The starting design is a nanobody that sits against helices and an intervening loop of a DUF86 domain-containing protein from Promicromonosporaceae. Every structure and every effect on binding here is predicted by computation, not measured.

Target: MTPRTGRLLRDLVDHADAASRLVSRGRTAYDADEMLRYAGEDLLIRLGEAVARIDRDDSSFVDQHPDLGLRRLKDARNLVAHGYDVVDPAIVWTILERHLPMVADRVRRLLDGPARPGGA

Starting nanobody: EVQLVESGGGLVQPGGSLRLSCAASGFTLSSHWMSWVRQAPGKGLEWIGRIIYEFGTSYNPSLKSLVTISRDNSKNTLYLQMNSLRAEDTATYYCARDTPKSKRYGVDADIWGQGTTVTVSS

Predicted complex (target, then binder):
């Protein structure tokens, strides 16, 4: 893992933490507030771009770590990045609420960072 | 060899229900975006819906009340449940291995099945 890959993975964890705060507002608030949906979409773009940068810089890393789930986050960016198409809010929510916490936990374990449970 | 094979089409009366199957071989369905698409006689392709990994399903808004997409990973098979069928639902129905390049209501697929024909007629 290159130092740049490590920095990009830490950025991903930071975005995942922000997404956790968004998700804590609840699905009802998310559905009722366009600004929360914009925030969820922006976080998904940032998460996917971090993976895309890793894929460019360290081309084998994503494929060597399939259990992290990074490829699917990169693909999910395409749901939002086309500009003229309205993304399905339910799919964005499912990614942020159900899949992203698993990815973030696995990335933290790889990074050996200060957010590690019990190790802090 | 990568292959998609649709089945379950046939003749059905208006108001009836039908479940189409799409058996995949040569790849794992859950590792790809998968779509159902239909083509009525003399018409263009109409995207029905897609399932995106474990993230969920998305549907054509005009068909959402009539259709449900599901997947059985143990059988590597995709399903399309159709209810309250009408004459205008007469079409050839295709499953497709979709890609992340697809627009929300479109399909940019790299693998297509041969199709299964559904005829809704009294």

Numbering runs sequentially along each chain rather than by an antibody scheme. In CDR1, S30 makes a backbone hydrogen bond to target R72, and W33 lies against target D75 and L79. CDR2 gathers Y53, E54 and F55 around R72, with E54 forming a salt bridge. From CDR3, P100 meets target D75 and N78, while R104 reaches V86 in the target's loop. This design is the first baseline.

## F55L

With F55L in CDR2, the modelled interface deteriorates sharply. The phenylalanine lies among target R72, A76, I95 and H99, where a flat ring can meet both aliphatic and planar side chains. Leucine yields no reliable pose, which suggests that hydrophobicity alone is not enough, and F55 stays.

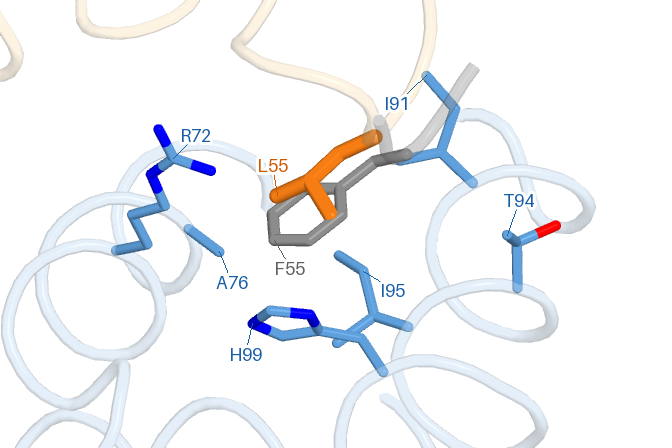
F55L, with the old side chain gray, the new one orange, and target residues including R72, I95 and H99 blue. These views use one predicted model apiece and draw its polar contacts as dashes; only those that persist from model to model count as bonds in the text.

## P100T

The CDR3 mutation P100T makes the modelled interface deteriorate and is dropped. Proline rests on target D75 and N78, with a backbone hydrogen bond to N78. Threonine's β-branch may fit poorly here, but the mutant's placement is too uncertain to tell.

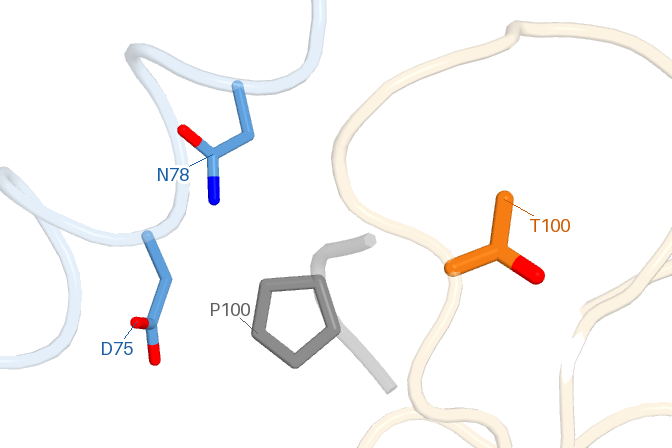
P100T laid onto the baseline pose, beside target D75 and N78.

## F55N

F55N brings a large deterioration in the modelled interface, so the baseline stands. No dependable pose emerges. A small polar amide presumably cannot replace the ring's broad contact with target I95 and its neighbours.

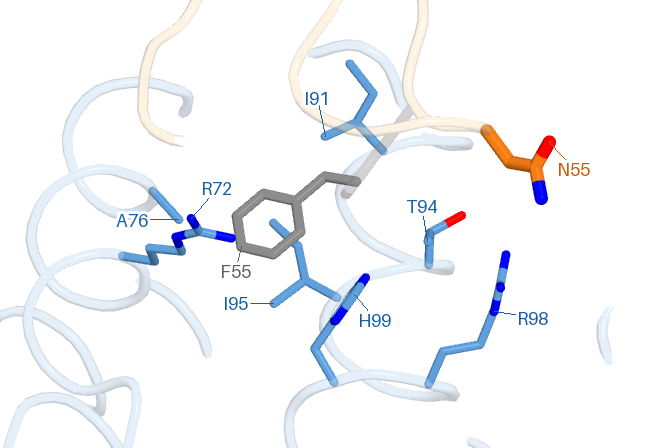
F55N superimposed on the baseline pose, near target R72, I95 and H99.

## F55M

The modelled interface deteriorates severely with F55M, which is discarded. Methionine is hydrophobic, long and flexible, yet the mutant cannot be placed with confidence. The site between target R72, I95 and H99 seems to prefer an aromatic shape.

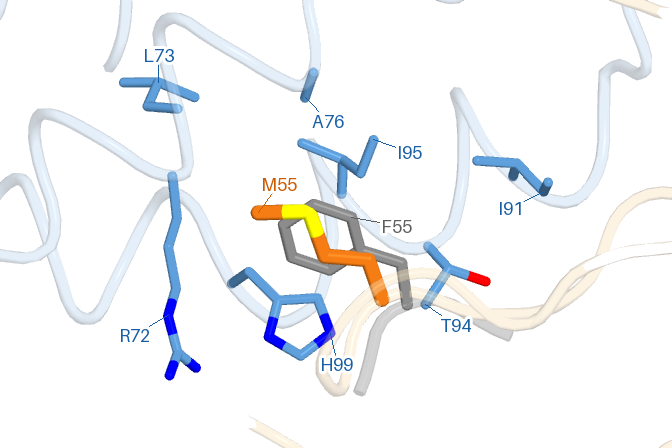
F55M among target residues including R72, A76, I95 and H99.

## Y53F

Y53F removes a hydroxyl from CDR2, and the modelled interface deteriorates greatly. The tyrosine leans on target R72 and D75 and hydrogen-bonds to D75. Phenylalanine keeps the ring but leaves the pose uncertain, pointing to that bond as an anchor. Y53 is retained.

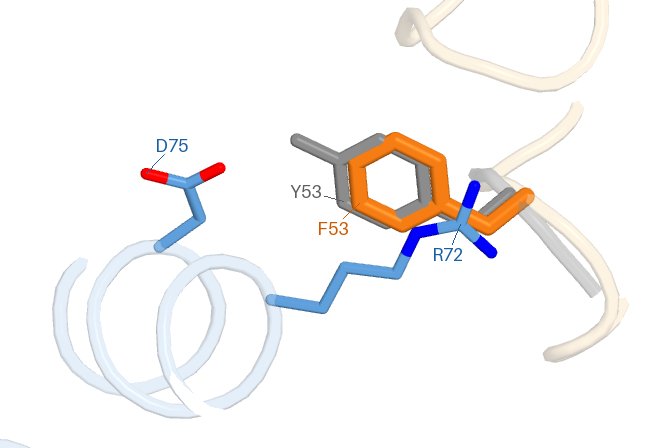
Y53F laid onto the baseline pose, with target R72 and D75.

## S58N

With S58N in CDR2, the modelled interface improves. Serine only grazes target D88 and I91, whereas asparagine hydrogen-bonds to the backbone of target V86. Binder Y105 also gains contact with target D85. The longer side chain probably helps secure the target's loop, and this mutant becomes the baseline.

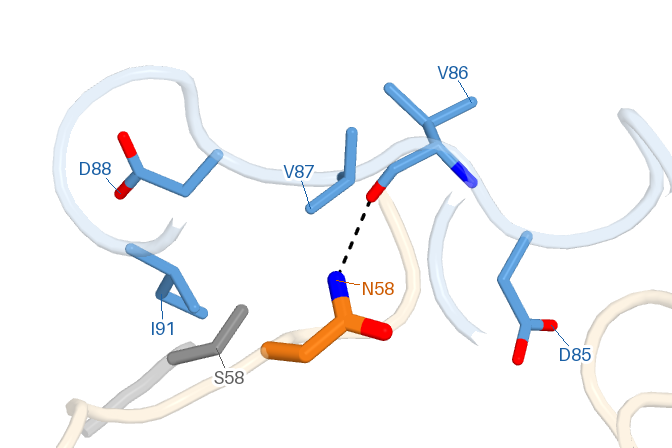
S58N beside target D85, V86, D88 and I91.

## P100Q

P100Q improves the modelled interface and is carried forward. In the baseline, proline touches target D75 and makes a backbone hydrogen bond to N78. Glutamine lies against both and hydrogen-bonds to both, while binder W33 picks up contact with N78. Its amide likely reaches these polar partners more readily than threonine's short side chain could.

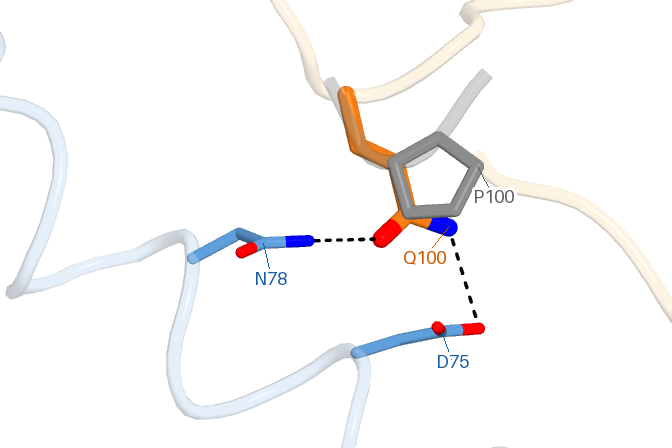
P100Q with target D75 and N78.

## W33I

The modelled interface improves when CDR1 takes W33I, giving a new baseline. Tryptophan spans target D75, N78 and L79, while isoleucine settles on L79. Binder R50 and Q100 now reach L79 too, and binder I52 meets target I91, although Q100 gives up its hydrogen bonds to D75 and N78. The smaller hydrophobic residue may let its neighbours close in enough to offset that loss.

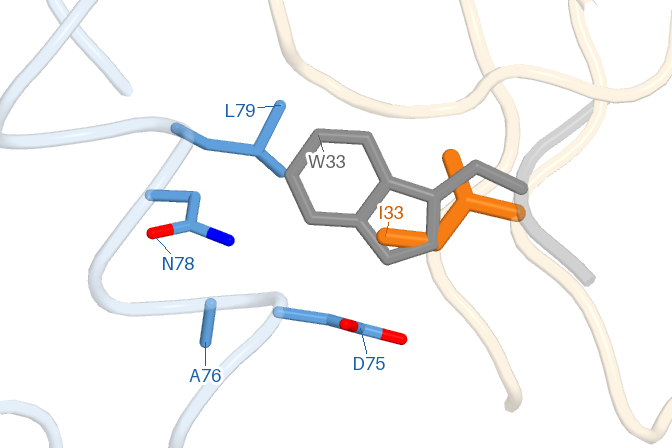
W33I facing target D75, N78 and L79.

## S31D and I52V

Together, S31D in CDR1 and I52V in CDR2 improve the modelled interface, and both join the baseline. S31 has no consistent partner, whereas aspartate brushes target R72, perhaps with some charge attraction. Valine keeps isoleucine's contacts with target L79 and I91, and binder Q100 gains packing against target N78. Neither mutation can be credited separately.

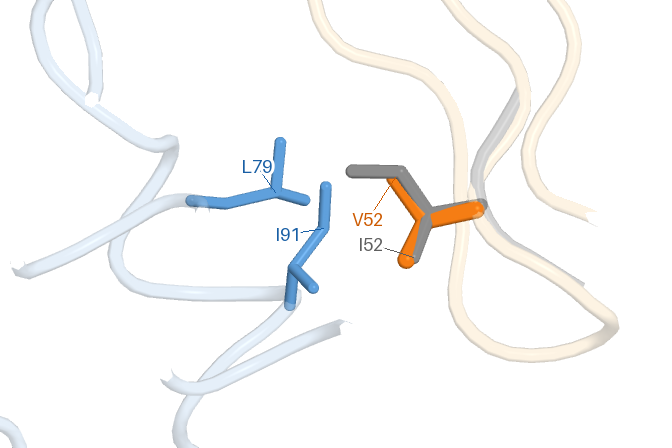
I52V against target L79 and I91.

## F55T and T57Y

Pairing F55T with T57Y in CDR2 makes the modelled interface deteriorate steeply, and neither is kept. By now F55 contacts target R72, T94, I95 and H99, while T57 merely skims target D88 and I91. The mutant has no trustworthy pose. Losing the F55 ring is the likelier cause, though the added bulk at 57 could contribute.

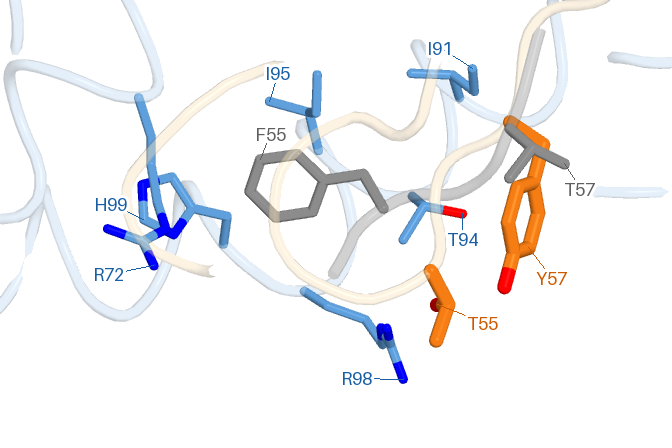
F55T and T57Y overlaid on the baseline pose, near target R72, I91, I95 and H99.

## F55D and Q100S

A large deterioration of the modelled interface follows F55D with Q100S, leaving the baseline as it is. Aspartate brings charge to the ring's partly hydrophobic site. Serine is probably too short to cover target D75, N78 and L79 like Q100, which now also makes a backbone hydrogen bond to target H82. The pose is unreliable, and the two effects cannot be separated.

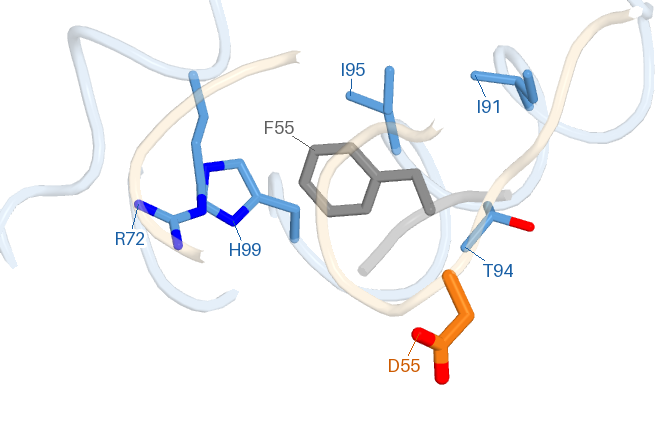
F55D laid onto the baseline pose, among target R72, T94, I95 and H99.

## Y53W

Under Y53W the modelled interface deteriorates, so tyrosine stays. Tryptophan still touches target R72 and D75 and adds A76, but lacks the hydrogen bond to D75. Binder I33 also loses contact with D75 and L79, and binder F55 with R72. The missing hydroxyl again seems costly, and the larger ring may displace its neighbours.

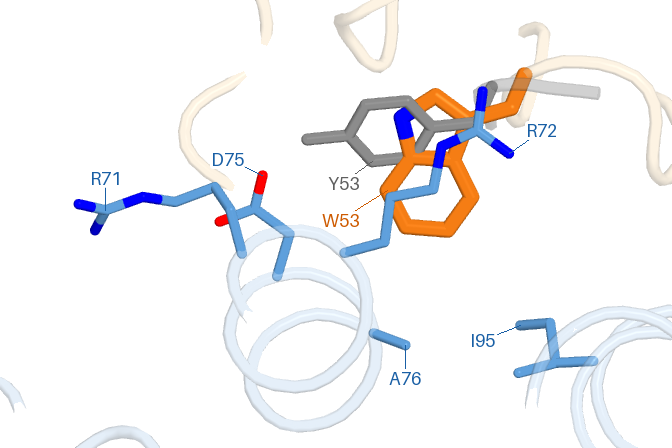
Y53W beside target R72, D75 and A76.

## Y105N

Y105N in CDR3 leaves the modelled interface essentially unchanged and is not adopted. In this baseline the tyrosine only brushes target Y84, and asparagine finds no lasting contact, so the position appears peripheral.

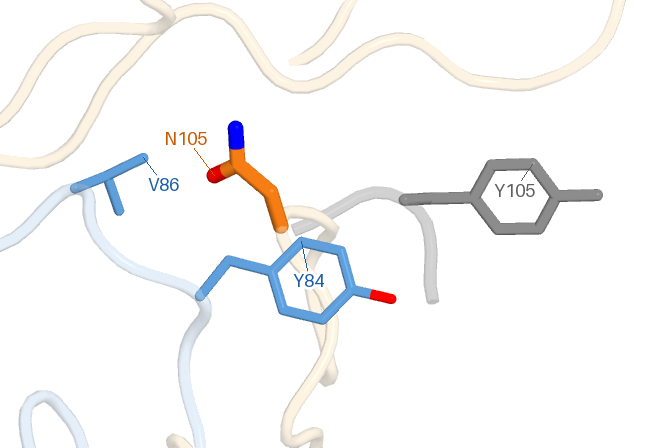
Y105N near target Y84 and V86, with the baseline laid onto the mutant's pose.

## G56S

The modelled interface deteriorates markedly with G56S in CDR2, and glycine remains. Either residue just grazes target I91, but the pose shifts. Binder D31 gains a salt bridge to target R72, while binder I33 and R50 leave target L79 and binder N58 loses its bond to target V86. Glycine may permit a backbone turn that serine disfavors.

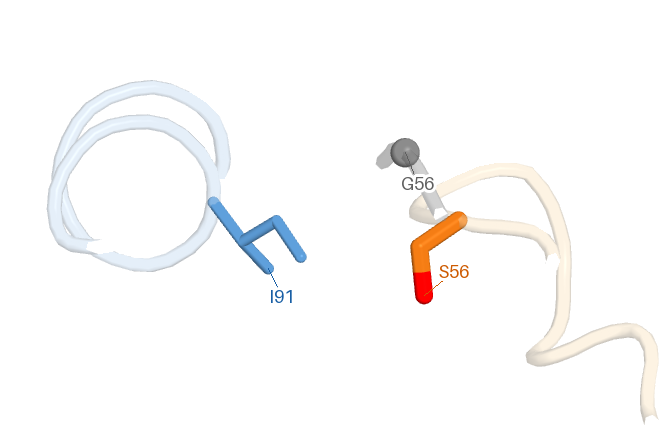
G56S next to target I91.

## I33N

I33N causes the modelled interface to deteriorate heavily and is set aside. Isoleucine rests against target D75 and L79 in the baseline, and the similarly sized asparagine gives no convincing pose. A polar amide is presumably a poor partner for L79, which both tryptophan and isoleucine can cover.

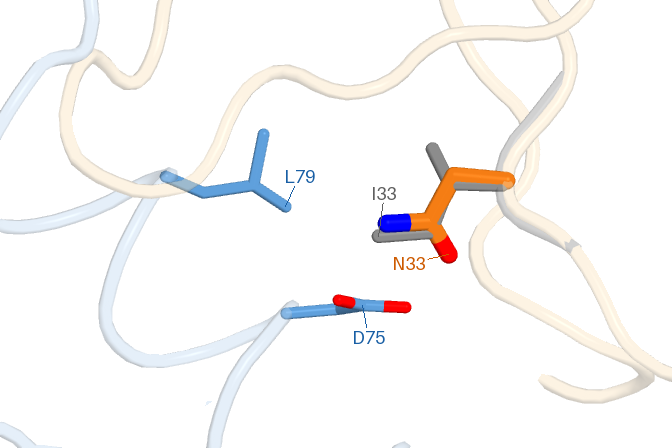
I33N superimposed on the baseline pose, with target D75 and L79.

## What the target wants

The best design carries S31D, W33I, I52V, S58N and P100Q. Its modelled interface is greatly improved over the start and is predicted with confidence.

Final nanobody: EVQLVESGGGLVQPGGSLRLSCAASGFTLSDHIMSWVRQAPGKGLEWIGRIVYEFGTNYNPSLKSLVTISRDNSKNTLYLQMNSLRAEDTATYYCARDTQKSKRYGVDADIWGQGTTVTVSS

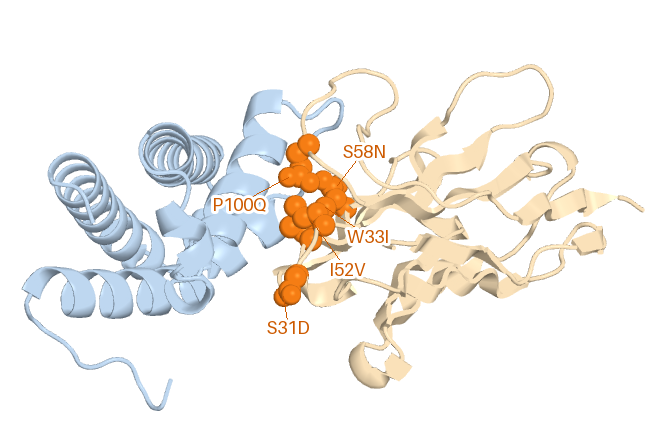
The final complex, with the target pale blue, the binder pale orange and the mutated side chains as orange spheres.

The predictions favor a binder anchored by CDR2, with phenylalanine at 55 against target R72, T94, I95 and H99, and tyrosine at 53 hydrogen-bonding to target D75. Binder E54 keeps its salt bridge to R72, though no mutant tests it. Around target L79 they favor compact hydrophobic side chains: isoleucine at 33, with valine accommodated at 52. Amides do well at 58, reaching the target's V86 backbone, and at 100, lying along target D75, N78 and L79.

They argue against replacing the ring at 55 with a non-aromatic side chain, removing the hydroxyl at 53, or putting serine at 56, asparagine at 33 or threonine at 100.